User: A phenylalanine, next to two aspartates in a loop, marks the site I am studying on Excisionase from Lactococcus. What makes a minibinder better against it?

The target sequence is: MDINNFPDKLFTKKQLLEKFFPAIHKSTLERYMRDINKNDDFKEIISRPTSQMTLINAKGFFLYLKYKESQLHK

The starting binder is: MSHEEKVAAVVAALEAGDAKDPKALYREAGRLARDPRVREVSVAVLKRLIAVFNEGRKIPDLENMLQLKIERLKRLIAEKEAQ

Modelled complex:
């Protein structure tokens, strides 16, 4: 997957999975989001403009997944 | 110190290449890049910041985080140059 296929734009959880990450189940995304919120390097990719709305940066999430992959090989 | 001066100082320290804790210094530069006041920083200093971030990507723990910063800085530079 090429980084240029992932826009630096915000999407809802449903849009993110449907448009960019169809192999990722919603429960898996929610687990990743909990981990991202604890990571000072990546927490900025999640935005909550209201209490009822959660948005995720698609390019940022792709880079988070690459980061997680690199950590498995430590 | 102005935000420009803070960014320039961290960039200069990274360019010198003799920091005792390079990861911490890259993370400080990342925090300065995340600050909304980064929009006030000159294009010349922003380009130097991208250059040190590209060098910092050689550190595996930082590679993808710094790539995110680089993408955002390139977008900011493009916006400034379009005006």
């Amino acid at each position: 997957m090429d980084i240029n296929n992932f826009p630096d734009k915000l999407f809802t959880k449903k849009q993110l999975l449907e448009k960019f990450f169809p192999a990722i189940h919603k429960s898996t995304l929610e687990r990743y989001m909990r981990d991202i919120n604890k990571n000072d390097d990546f927490k900025e990719i999640i935005s909550r403009p209201t209490s009822q709305m959660t948005l995720i940066n698609a390019k940022g999430f792709f880079l988070y997944l690459k980061y997680k992959e690199s950590q498995l090989h430590k | 110190m102005s935000h420009e001066e803070k960014v320039a100082a961290v960039v200069a320290a990274l360019e010198a290449g003799d920091a005792k804790d390079p990861k911490a210094l890259y993370r400080e530069a990342g925090r300065l890049a995340r600050d909304p006041r980064v929009r006030e920083v000159s294009v010349a200093v922003l380009k130097r910041l991208i250059a040190v971030f590209n060098e910092g990507r050689k550190i595996p723990d930082l590679e993808n985080m710094l790539q995110l910063k680089i993408e955002r800085l390139k977008r900011l530079i493009a916006e400034k140059e379009a005006q």

Expert: All structures and binding outcomes here come from computation, and none is measured. The binder lays helix 5 across the site. Its M65 lies against that target phenylalanine, F42, while its N64, Q67 and L68 gather around target L63. Arginines on binder helices 2 and 5 reach the target's acidic D8, D40, D41 and E44. Each mutant is built on and compared with the reference, the best design so far, initially the starting binder.

User: What does Q67R/R75Q do?

Expert: The modelled interaction gets weaker. In the reference, binder Q67 rests against target I3 and L63, and binder R75 has a salt bridge and a backbone hydrogen bond with target D8. The mutant cannot be placed reliably, and neither substitution can be blamed alone.

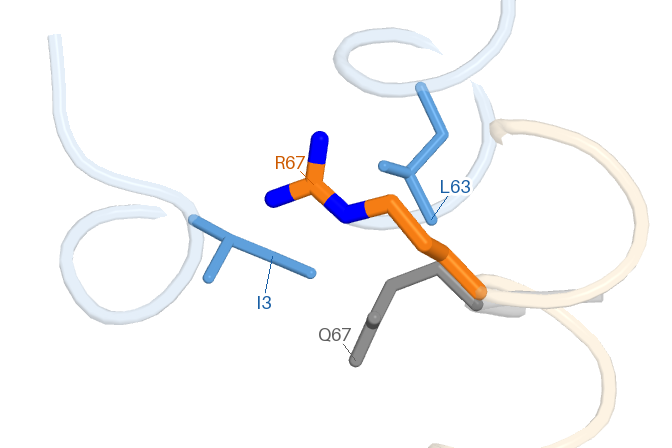
Q67R is shown near target I3 and L63, with the old side chain gray, the new one orange and target residues blue. In every panel, a dashed line is a polar contact in that particular model; the text counts only contacts that most of the models share.

User: And M65R/R75T?

Expert: This pair is expected to hurt. It replaces the binder methionine lying against target D41 and F42 and the arginine paired with target D8. The predicted arrangement is too uncertain to show what either new side chain does.

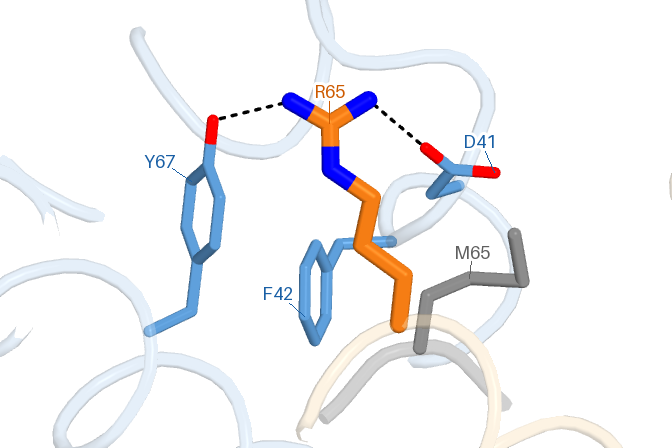
M65R is shown with target D41, F42 and Y67.

User: How does R34N/N64H fare?

Expert: The modelled interaction stays about the same, so the reference stands. Binder N34 hydrogen-bonds to target E44, whereas the arginine touched E44 and bonded to the backbone of target D40. Binder H64 keeps the asparagine's contacts with target L63, K66 and Y67. Both may be tolerated, or their effects may cancel.

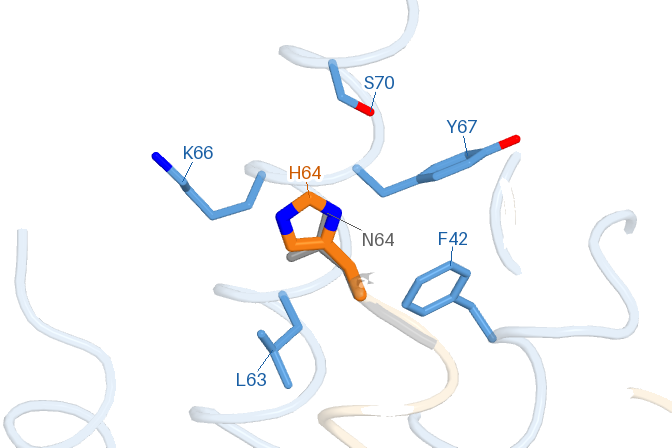
N64H is shown with target F42, L63, K66, Y67 and S70.

User: What about L68G?

Expert: The modelled interaction gets much weaker. Binder L68 sits against target E44 and L63, and without it no dependable complex emerges. Glycine removes a hydrophobic side chain and tends to loosen helices, and either effect could contribute.

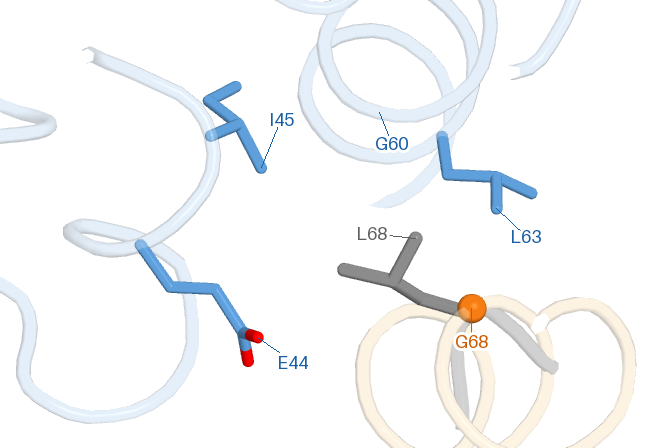
L68G is overlaid on the earlier design's pose, with target E44, I45, G60 and L63.

User: What happens with R27P?

Expert: Little change is expected, and it is not kept. Binder position 27, on helix 2, loses its salt bridge to target D41, and binder R72 loses its bridge to target D8. Meanwhile binder L68 reaches target F42 and I45, and binder K69 bonds to the backbone of target D41, which may compensate.

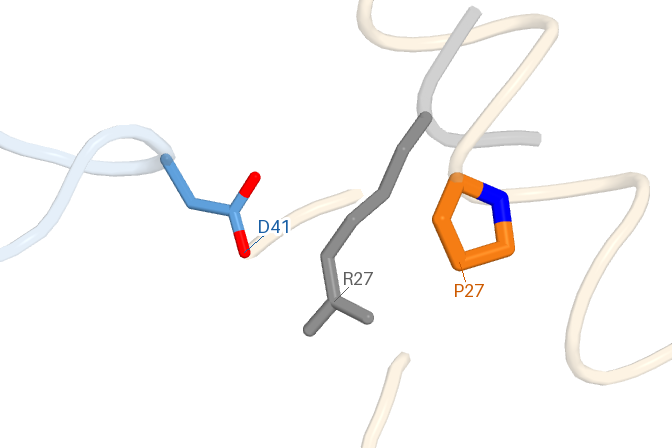
R27P is shown with target D41.

User: And R27V/R75K?

Expert: The modelled interaction holds roughly level, leaving the reference in place. Binder V27 has no lasting target contact, and K75 only grazes target D8. Binder R34 takes up a salt bridge with target D41, perhaps covering for R27. Neither replaced arginine appears indispensable.

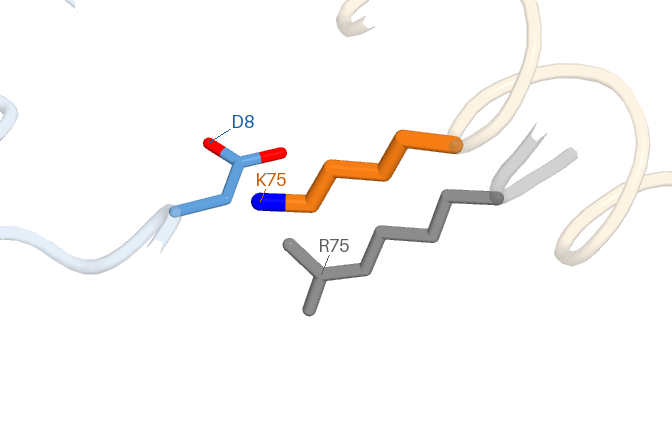
R75K is shown with target D8.

User: What does N64P do?

Expert: It is expected to hurt. Binder N64 lies against target L63, K66 and Y67, while the mutant has no trustworthy placement. Proline lacks a backbone amide hydrogen and may distort this part of helix 5.

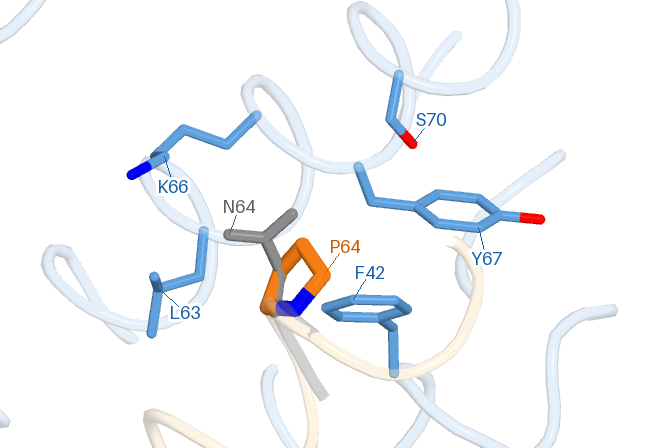
N64P is shown with target F42, L63, K66, Y67 and S70.

User: What about M65R alone?

Expert: The modelled interaction weakens. Arginine might seem suited to target D41, but no clear binding geometry is predicted. Methionine's flexible, nonpolar side chain probably suits the ring of target F42 better than a charged one does.

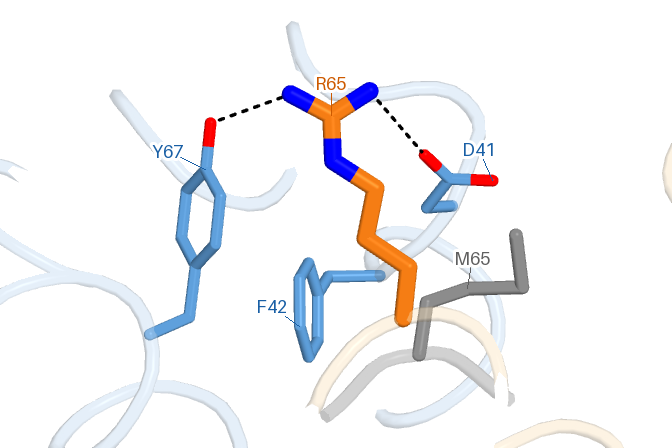
M65R is shown beside target D41, F42 and Y67.

User: And M65N?

Expert: That is expected to hurt badly. The mutant's position on the target is again unresolved. Asparagine is short and polar, so it probably cannot cover target D41 and F42 as methionine does. Arginine at least has a long aliphatic stem, which might explain its smaller penalty.

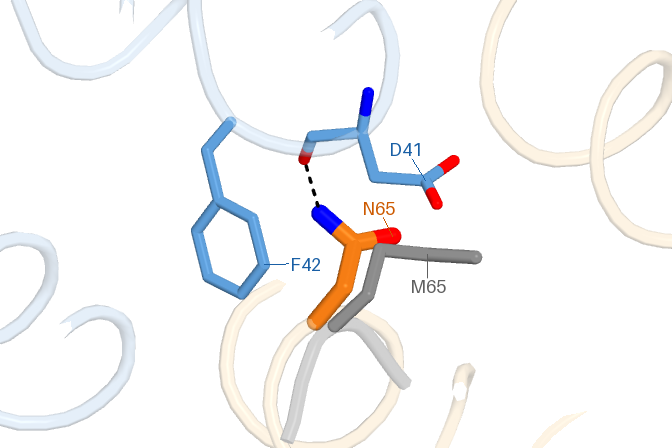
M65N is shown with target D41 and F42.

User: What about R75T alone?

Expert: The modelled interaction gets much stronger, and this mutant becomes the reference. Binder T75 hydrogen-bonds to target D8, replacing the arginine's salt bridge and backbone bond. On helix 2, binder R31 and R34 gain salt bridges to target D40, although R34 also nears the like charge of target K43, and binder N64 leaves target L63.

The compact threonine may let the binder settle more favorably against the acidic loop. The result also points to M65R as the liability in the earlier M65R/R75T pair, where a useful substitution was masked.

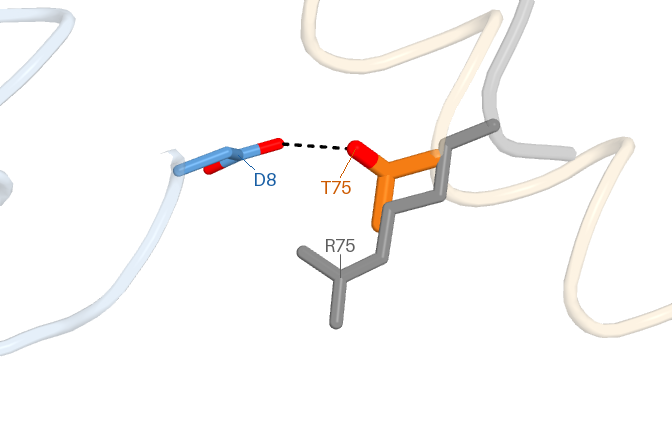
R75T is shown with target D8.

User: How does S2T/A8V fare?

Expert: It is expected to help, and both substitutions join R75T in the reference. Binder position 2 is in a loop and position 8 in helix 1, and neither has a persistent target contact before or after. The contacts do not explain the gain or say which substitution supplies it.

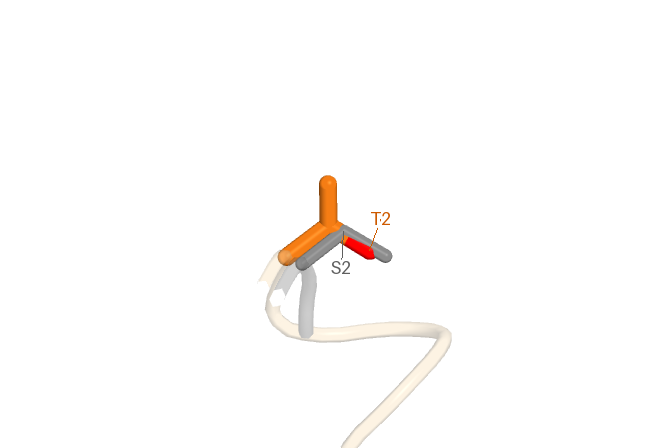
S2T is shown, with no target residue near enough to draw.

User: What happens with A13E?

Expert: The modelled interaction strengthens, so E13 is carried forward too. Neither alanine nor glutamate at this helix 1 position steadily touches the target. An effect on the binder's own fold or charge balance is possible, but the contacts offer no explanation.

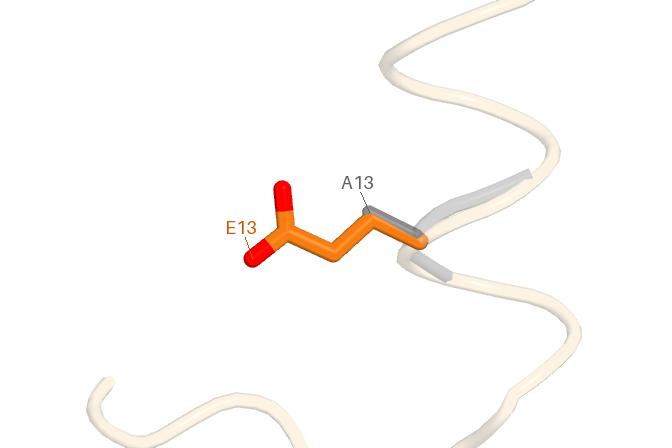
A13E is shown, with no target residue within drawing range.

User: And Q67Y?

Expert: A much weaker modelled interaction results. Binder Y67 meets target I3 and L63, just as the glutamine does, so the partners alone do not explain it. The rigid ring may be too bulky here, even beside hydrophobic neighbors.

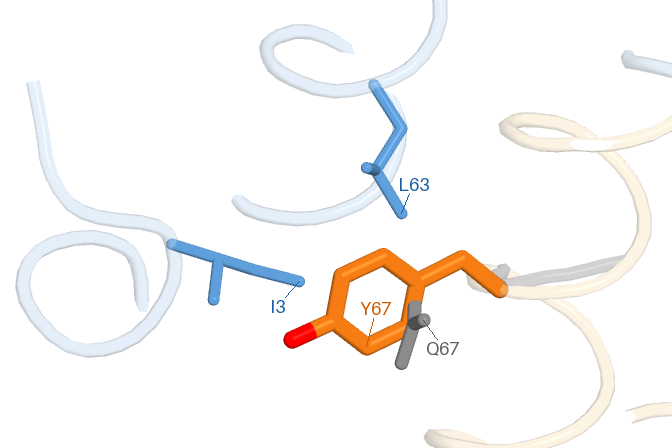
Q67Y is shown with target I3 and L63.

User: What does R34E do?

Expert: It is expected to hurt greatly. Binder R34 holds target D40 through a salt bridge and a backbone hydrogen bond. Glutamate loses both and puts negative charge near target E44, and binder R31 also loses its bridge to D40. Despite the nearby target K43, this patch seems to disfavor an acid. Neutral asparagine was tolerated, though in a pair and on an earlier reference.

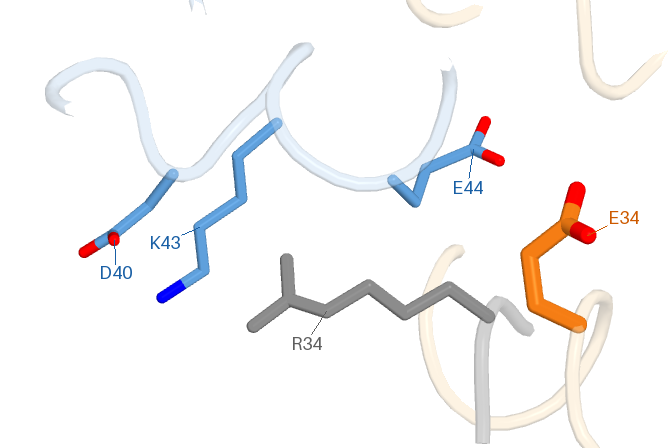
R34E is shown with target D40, K43 and E44.

User: What about G30A?

Expert: The modelled interaction gets weaker. Binder position 30 makes no regular contact with the target either way, but its helix 2 neighbors are affected. R27 stops packing against target D41, R31 loses its bridge to target D40, and R34 loses its bond to that aspartate's backbone. The added methyl group may shift how the helix sits.

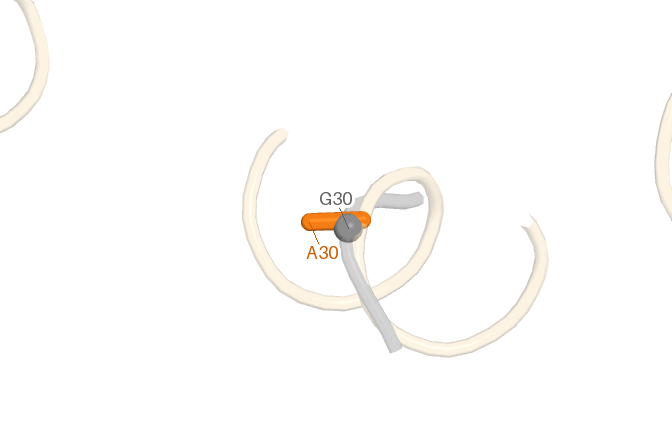
G30A is shown, with no target residue close enough to appear.

User: And L68R?

Expert: This one is expected to hurt severely. In the current reference, binder L68 nestles among target F42, E44, I45 and L63. The mutant yields no reliable complex, probably because burying a charge in that mostly hydrophobic pocket costs more than pairing with target E44 could repay.

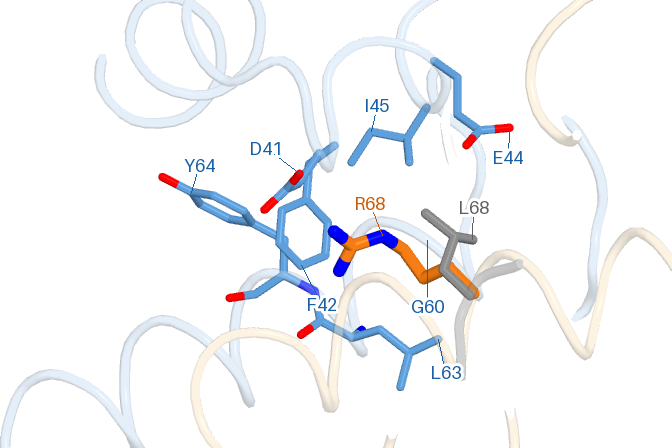
L68R is overlaid on the earlier design's pose, with target D41, F42, E44, I45, G60, L63 and Y64.

User: How does N64E fare?

Expert: The modelled interaction is essentially unchanged, and the reference keeps asparagine. Binder E64 retains target K66 and Y67 and adds F42 and L63, while binder D61 gains a hydrogen bond to target Q71. However, binder Q67 leaves target I3 and binder L68 leaves target F42, so gains and losses may balance.

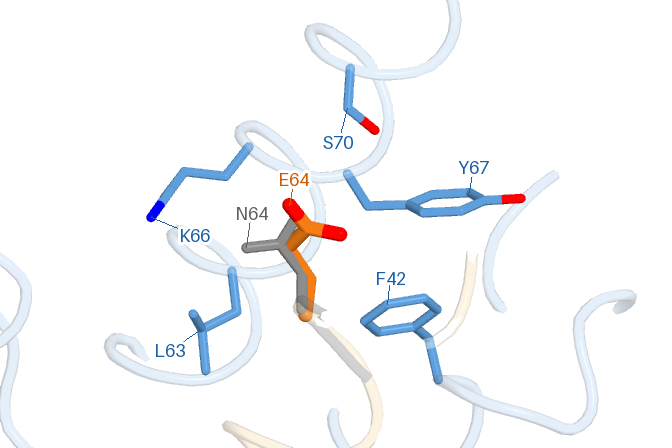
N64E is shown with target F42, L63, K66, Y67 and S70.

User: What happens with N64W/K69H?

Expert: The modelled interaction becomes far weaker. Binder W64 touches target L63 as well as K66 and Y67. Binder H69 merely brushes target E44, where lysine had a salt bridge along with a bond to the backbone of target D41. Binder R31 and R34 also lose their bridges to target D40. Tryptophan's bulk, the missing lysine or both could be responsible.

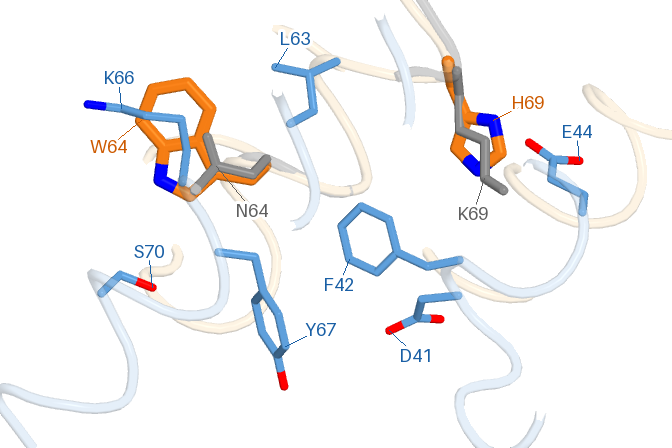
N64W/K69H is shown with target D41, F42, E44, L63, K66, Y67 and S70.

User: What does L68I do?

Expert: It is expected to hurt a great deal. Binder I68 still meets target F42, I45 and L63, but trades E44 for G60. Binder K69 loses its bond to the backbone of target D41, and binder R72 its bridge to target D8. Isoleucine branches closer to the backbone than leucine and may seat the helix differently, suggesting that shape matters here as well as hydrophobicity.

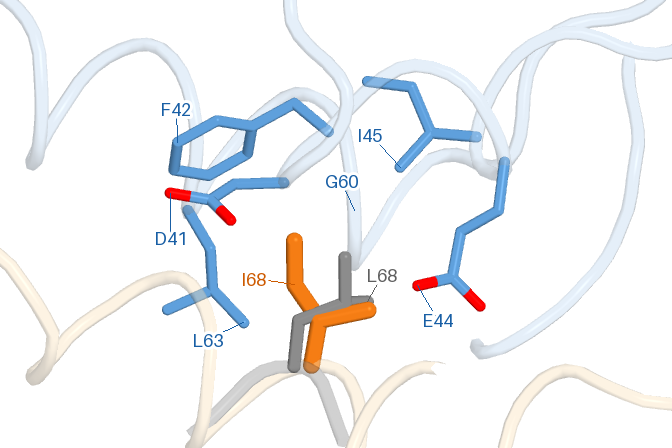
L68I is shown with target D41, F42, E44, I45, G60 and L63.

User: Which design is best overall?

Expert: It is S2T/A8V/A13E/R75T, with a much stronger modelled interaction than the start and a confidently predicted interface.

Its sequence is: MTHEEKVVAVVAELEAGDAKDPKALYREAGRLARDPRVREVSVAVLKRLIAVFNEGRKIPDLENMLQLKIERLKTLIAEKEAQ

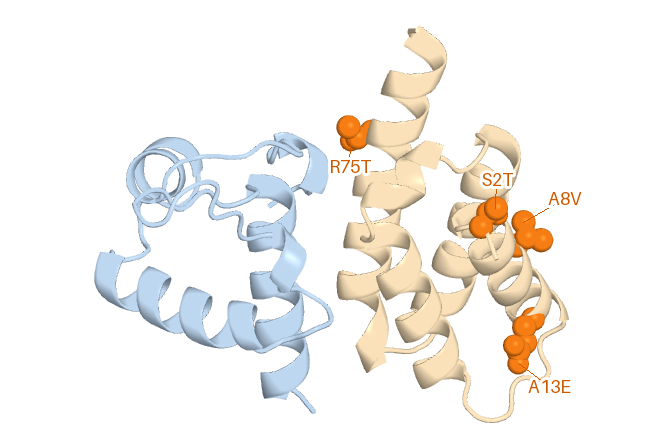
The whole final complex is shown with the target pale blue, the binder pale orange and side chains that differ from the start as orange spheres.

User: What does this target want from a binder?

Expert: The predictions favor a closely fitted nonpolar center on binder helix 5: leucine at 68 against target F42, I45 and L63, and methionine at 65 against target F42. Glutamine at binder 67 suits target I3 and L63 far better than tyrosine does.

Around that center, they favor positive side chains facing the target's acids, with binder R31 and R34 at target D40, binder K69 at target E44, and binder R72 at target D8 and E44. Of these, R31 and R72 are supported only by their contacts, and K69 changes only in a pair. Binder 75 is the exception, where a small hydrogen-bonding threonine is preferred to arginine beside target D8. Binder positions 27 and 64 are more forgiving, and T2 with V8, plus E13, are expected to help without steadily touching the target.

On the binder, the predictions argue against glycine, arginine or even isoleucine at 68, polar or charged residues at 65, an acid at 34, proline at 64 and alanine in place of glycine at 30.